# Fitting a helical minibinder to Phytoplasma YbeY

This site on the endoribonuclease YbeY from Phytoplasma posed a mixed chemical problem. Aromatic and aliphatic side chains lay beside aspartates, lysines and asparagines, so a binder had to cover greasy surface without leaving buried polar groups unpaired.

Target sequence: MDVKIINNTNFEINNLSIVLTQIFQNLDIGKKMNIIFVSDKYMKKVNNFYLKKNYTTDVLAFNDYTNDISLGDILIALPKAFKQAIQHNIRDEQEISFLALHGYFHLKGYEDKTEESLCEMIDLQQKILKKHNLHFDYY

Starting minibinder, 87 residues: MSDEELFEEAVKALSGEKGRIALIRYLIYIDSAANMSEIIEKGNEILSRYFKKEKLDMSDLEAFIKRVKNMKSLEEAREFIIKLLER

All structures were modeled, and every binding outcome was a prediction drawn from them, not a measurement.

In the starting design, binder helix 2 supplied most of the interface. Its I21, I24, L27 and I28 covered a hydrophobic patch around target F49, Y50 and F62, while its R25 formed salt bridges with target D64 and D73. Binder helix 3 lay against the target loop containing Y65, and helix 5 reached target F49. Each variant was built on, and compared with, the best design so far, called the template.

## Helix 2 and the hydrophobic patch

The first variant, Y29M/D31H/S32G/E86R, was a better predicted binder and became the template. Binder Y29 had hydrogen-bonded to target N34 and D73, whereas M29 rested against target I6. Binder H31 lost the aspartate's hydrogen bond to target Y42 but lay against that ring and target N8, and G32 gave up the serine's bond to N8. Binder position 86 only grazed target F49 before and after.

Nearby, the backbone of binder L27 gained a hydrogen bond to target Y42, and binder I28 and I82 reached target V46 and F49, respectively. Trading polar contacts for closer packing may have helped, though no single substitution could be credited.

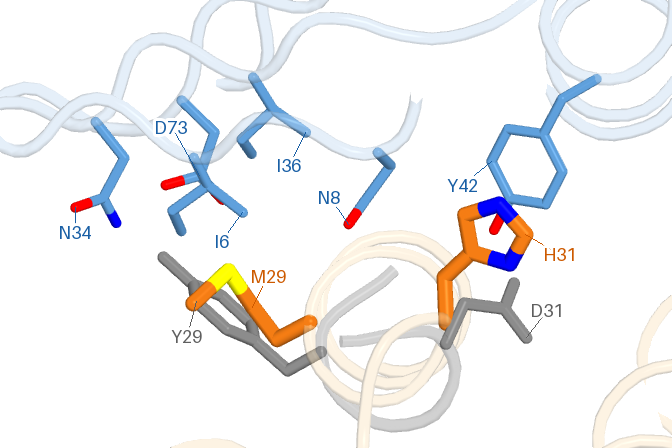
Binder D31H and Y29M near target I6, N8, N34, Y42 and D73, with old side chains in gray, new ones in orange and target residues in blue. The close-ups each come from a single predicted structure, whose polar contacts are dashed; the discussion ignores those that don't recur across predictions.

With R20L/R86K, predicted affinity fell sharply. Binder R20 had hydrogen-bonded to the backbone of target F49, which a leucine side chain cannot do. The substitution at binder position 86 kept its charge, making R20L the likelier cause, but the variant could not be placed reliably on the target.

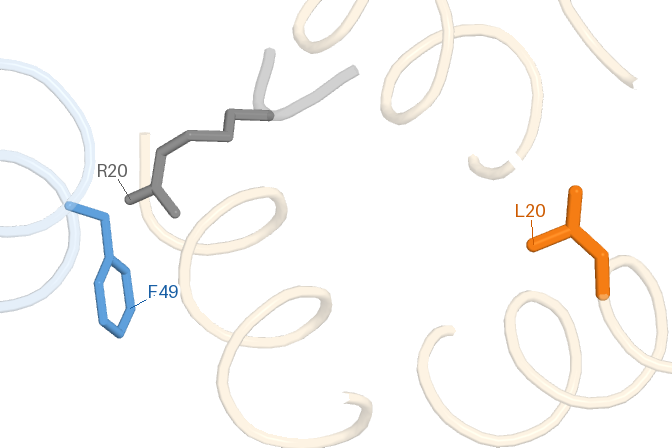
Binder R20L beside target F49, with the variant superimposed on the template's pose.

R20V/E54M also had a strongly negative predicted effect. The hydrogen bonds from binder R20 to the target F49 backbone and from binder E54, on helix 3, to target Y65 disappeared, and neither new side chain found a stable contact. Binder K53 also left Y65. New packing of binder I21 against target Y65 and binder Y50 against target T66 apparently did not compensate.

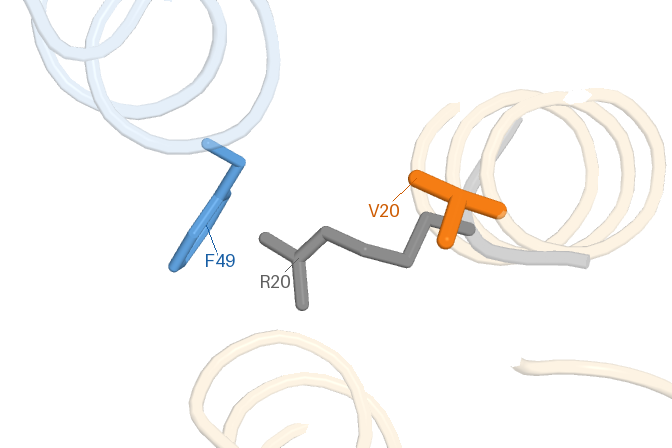
Binder R20V next to target F49.

L27F/I28T/G32N/I82M left predicted affinity about the same, and the template was kept. Binder T28 lost the isoleucine's contacts with target V46, F62 and L75 but hydrogen-bonded to target N8 and Y42. Binder F27 lay against target Y42 and F49, binder N32 bonded to target N8 and the N7 backbone, and binder M82 only brushed target K45 and F49. The new polar contacts may have offset the lost hydrophobic packing.

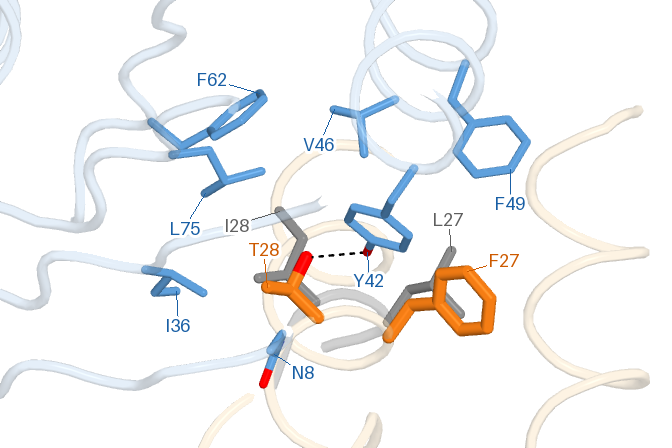
Binder I28T and L27F among target N8, I36, Y42, V46, F49, F62 and L75.

I28F/E54L was a far poorer predicted binder, with no dependable model of the complex. Binder I28 had nestled among target I36, V46, F62 and L75, where a phenyl ring may have been too bulky. However, leucine at binder position 54 also removed the group that bonded to target Y65, so either substitution could have been responsible.

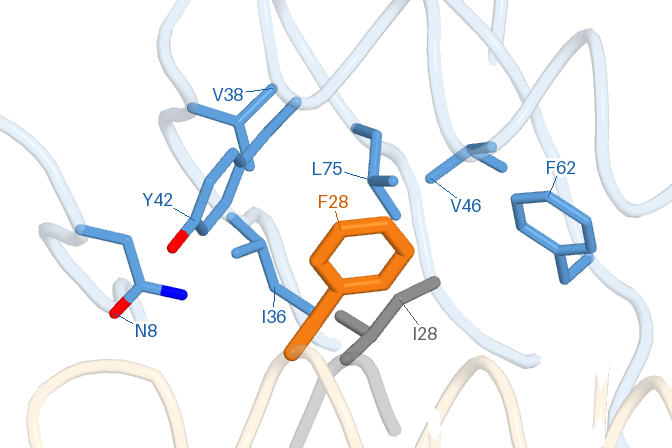
Binder I28F with target I36, Y42, V46, F62 and L75.

## The flanking helices, target F49 and the Y65 loop

Predicted affinity fell steeply for E54I/L85Q, and its binding mode was uncertain. Isoleucine could not replace the hydrogen bond from binder E54 to target Y65, while glutamine put a polar amide where binder L85, on helix 5, had covered target F49. Each plausibly mismatched the chemistry of its partner.

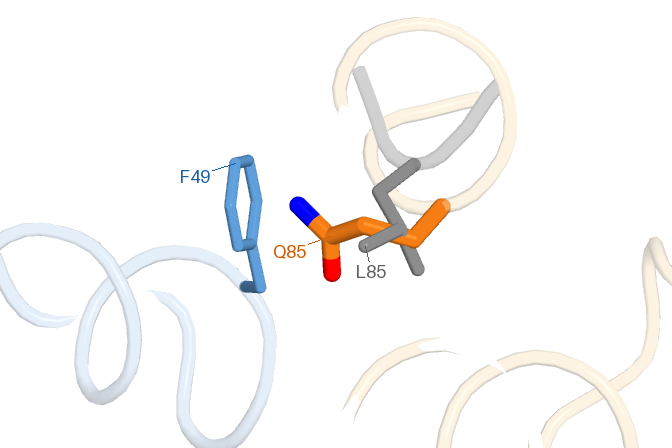
Binder L85Q near target F49, with the variant overlaid on the template's pose.

For I24V/L85Y, the predicted effect was strongly negative. Binder I24 had touched target F49, Y50 and F62 from the middle of helix 2, and valine, a carbon shorter, may have filled that space less well. Tyrosine at binder position 85 brought a larger, more polar side chain to the F49 contact. Without a trustworthy pose, both explanations remained inferences.

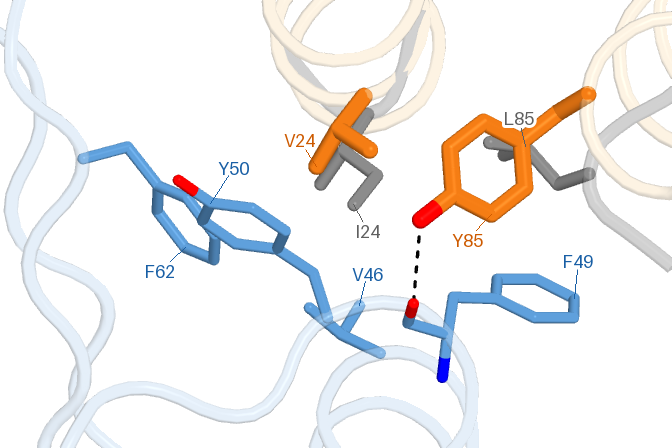
Binder I24V and L85Y with target V46, F49, Y50 and F62.

Y50H/K53G, on binder helix 3, gave a much poorer predicted binder that found no convincing placement. The binder's own Y50 had only skimmed target Y65 and T66, but its K53 had leaned against both. Glycine removes the long lysine side chain and tends to destabilize helices, and either effect could have loosened this flank.

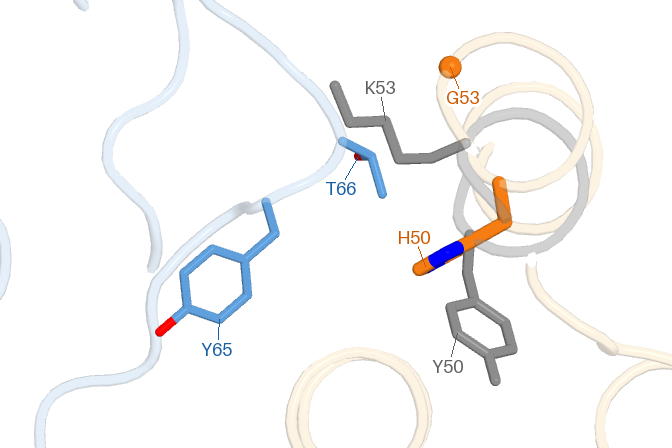
Binder Y50H and K53G beside target Y65 and T66.

R20E/L27I/R49K/I82P brought a large fall in predicted affinity. In the template, binder R20, L27 and I82 had all met target F49, and binder R49 had rested on target N67. No reliable complex emerged. The charge reversal at position 20 and the proline within helix 5 looked more disruptive than the conservative substitutions, but their effects were not separated.

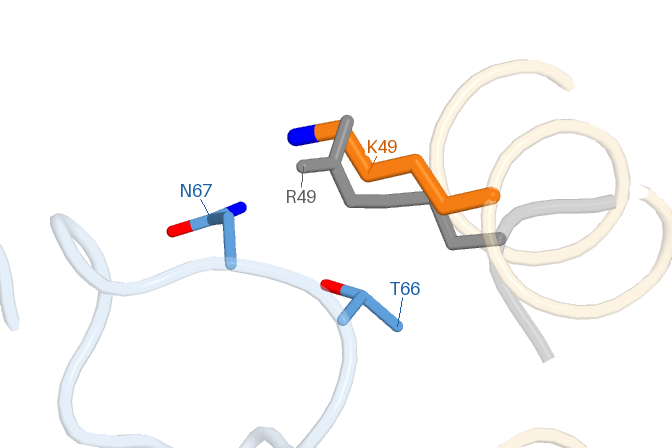
Binder R49K near target T66 and N67.

K18M/L85Y was likewise a far poorer predicted binder, with an unresolved pose. Binder K18, on helix 2, had lain against target Y65, and methionine kept a similar length without the charge. Tyrosine again replaced binder L85, suggesting that leucine suited target F49 better, although that substitution was never tested alone.

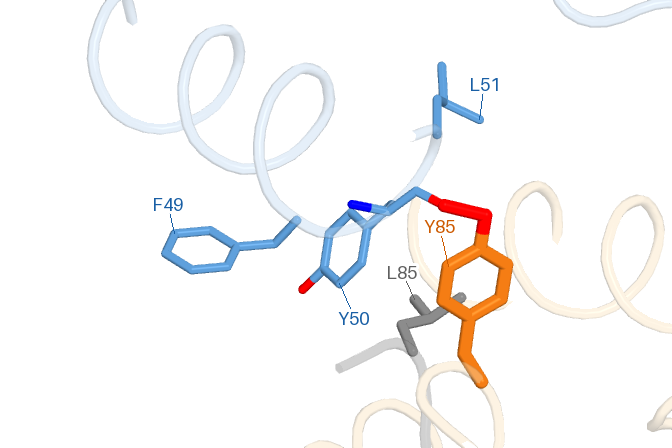
Binder L85Y with target F49, Y50 and L51.

## Charged and aliphatic positions along helix 2

The predicted effect of R20Y/R25Y was heavily negative. Binder R25 had packed against target F62 and D64 while pairing its charge with D64 and D73. Tyrosine can pack but cannot form those salt bridges, and at binder position 20 it may have lacked arginine's flexible reach to the target backbone. The modeling offered no credible alternative arrangement.

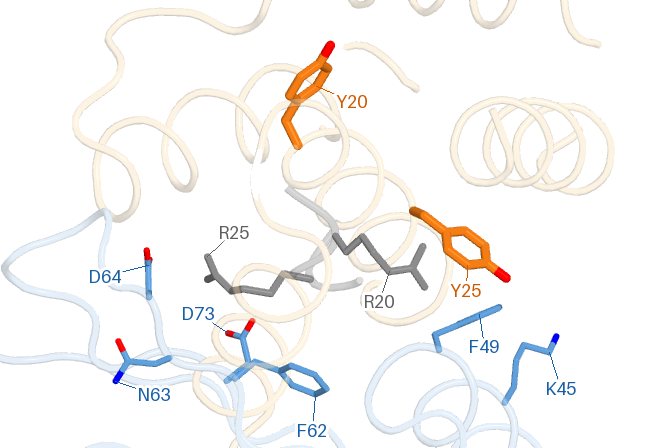
Binder R25Y and R20Y near target F49, F62, D64 and D73, with the variant laid over the template's pose.

With K18E/R86E, predicted affinity fell far below the template's. Binder E18 still touched target Y65 and binder E86 met target Y42, but the pose shifted. New contacts formed, including binder F7 with target F49 and binder E17 with target Y50. Meanwhile, binder L27, I28 and M29 lost their respective contacts with target Y42, V46 and I6. The charge reversals seemed to favor a placement that seated this end of helix 2 less well.

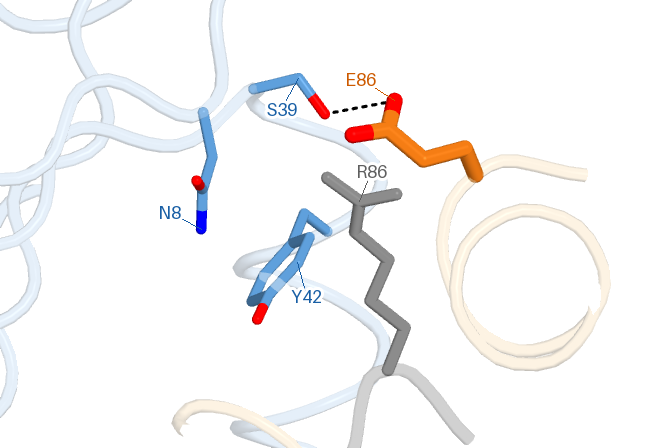
Binder R86E near target N8, S39 and Y42, with the template superimposed on the new pose.

K18I/I28M made a much poorer predicted binder, for which no pose could be trusted. A branched side chain replaced the binder lysine beside target Y65, and a longer, flexible one replaced the isoleucine facing target I36, V46, F62 and L75. Taken with the threonine and phenylalanine variants, this hinted that binder position 28 preferred a compact, beta-branched shape, though K18I could also have caused the loss.

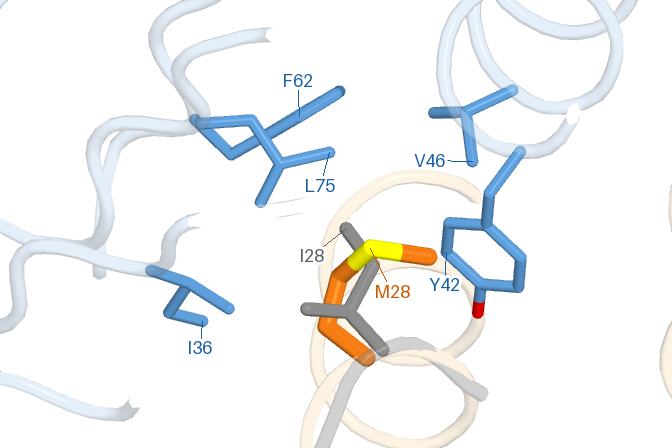
Binder I28M among target I36, Y42, V46, F62 and L75.

L27I/E54M had a large negative predicted effect. Binder I27 stayed against target F49 but lost the backbone hydrogen bond to target Y42. As in the earlier E54M variant, the bond to target Y65 vanished, binder K53 left that ring and binder I21 moved onto it, here abandoning target Y50. The repeated pattern suggested that E54 helped organize the contacts around this loop.

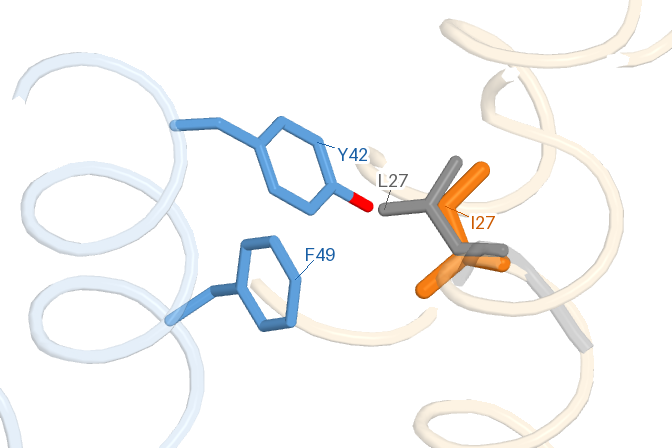
Binder L27I beside target Y42 and F49.

## The rim around target Y42 and K45

Predicted affinity rose with N44Y/I82S, and both substitutions were carried into the template. On binder helix 5, I82 had packed against target F49, whereas S82 hydrogen-bonded to target K45, and binder R86 now settled against F49. A small hydroxyl side chain may have suited the lysine while leaving the ring accessible to arginine. Binder position 44, on helix 3, had no persistent target contact before or after, so contacts could not explain any contribution it made.

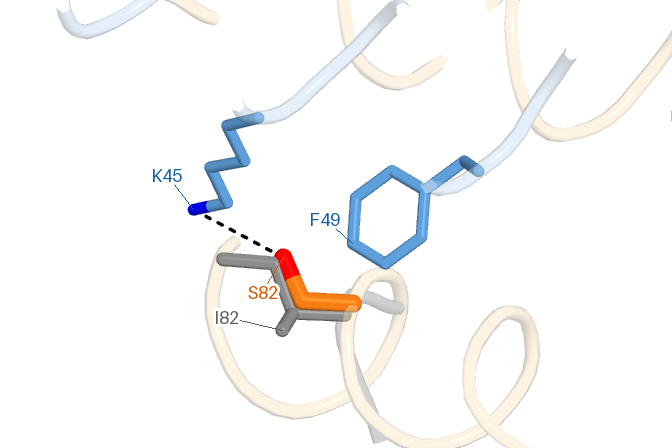
Binder I82S with target K45 and F49.

Against this template, R25H/H31F/G32D/S82D was a far poorer predicted binder and lacked a reliable pose. Histidine, shorter than arginine and mostly neutral, was unlikely to preserve the salt bridges from binder position 25 to target D64 and D73. The other substitutions changed the side chains facing target N8, Y42 and K45, so the loss could not be assigned to R25H alone.

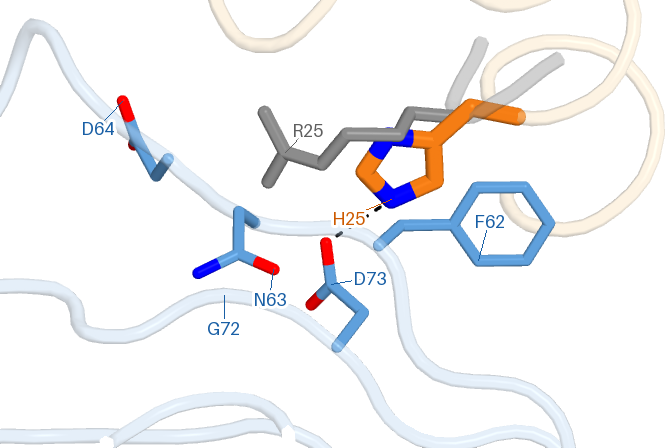
Binder R25H near target F62, D64 and D73.

The predicted effect of L27A/G43A was roughly neutral, and neither substitution was retained. Binder A27 made only glancing contact with the target, and A43, on helix 3, made no lasting contact. Binder positions 24 and 27 both lost their packing on target F49. However, binder R20 moved its hydrogen bond to the backbone of target Y50, and binder S82 also engaged that tyrosine. This rearrangement may have absorbed the loss of the leucine.

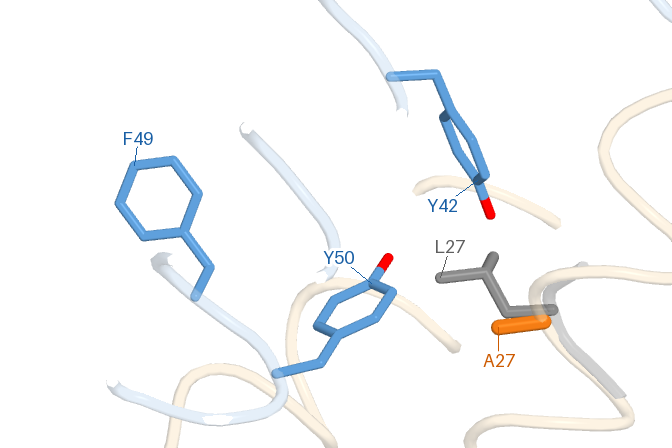
Binder L27A with target Y42, F49 and Y50.

With H31D/G32S/D60L/S82I, predicted affinity fell greatly. Binder D31 and S32 recovered their original hydrogen bonds to target Y42 and N8, and I82 traded the bond to target K45 for packing on F49. At the same time, binder I28, M29 and R86 lost their respective contacts with target V46, I6 and F49. The restored hydrogen bonds may have come at the cost of packing, although an indirect effect of D60L, on helix 4 and without stable target contact, was also possible.

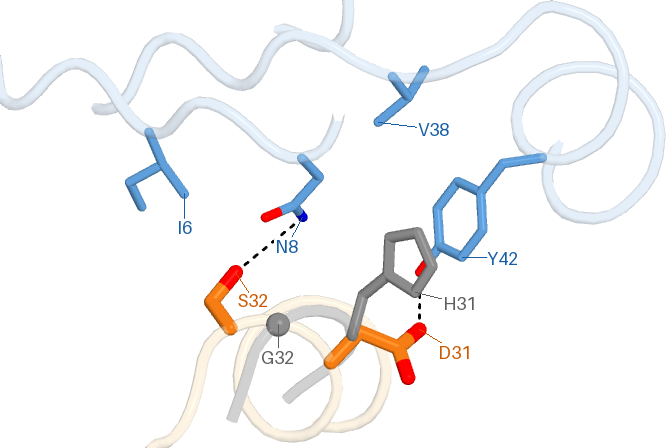
Binder H31D and G32S near target I6, N8, V38 and Y42.

## The whole interface

The best design overall carried Y29M/D31H/S32G/N44Y/I82S/E86R. It was a better predicted binder than the starting design, and its interface was modeled with confidence.

Final sequence: MSDEELFEEAVKALSGEKGRIALIRYLIMIHGAANMSEIIEKGYEILSRYFKKEKLDMSDLEAFIKRVKNMKSLEEAREFISKLLRR

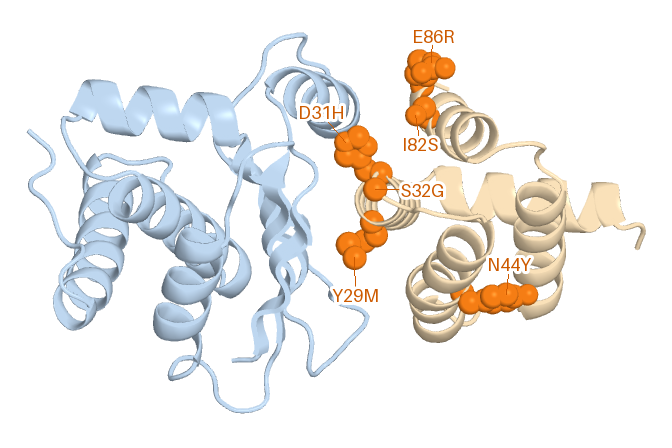
The whole final complex, with the target in pale blue, the binder in pale orange and side chains that differ from the start as orange spheres.

Because substitutions always came in groups, the preferences at individual positions were inferred. The predictions favored an aliphatic center on binder helix 2, with I21 and I24 against the target's aromatic rings and a compact, branched residue at position 28. Around it, they favored binder R20 reaching the target backbone, R25 paired with target D64 and D73, and K18, K53 and E54 holding target Y65.

At the rim, they favored binder M29, H31 and G32 together, a small hydrogen-bonding side chain at position 82 facing target K45, and binder L85 and R86 against target F49. Binder position 27 was more permissive, accepting phenylalanine or alanine alongside other substitutions.

The predictions disfavored variants that replaced binder R20 or R25, made position 54 hydrophobic, put a longer or bulkier side chain at 28, or gave up K18, K53 or L85. On this target, they rewarded close packing that kept the main charged anchors in place.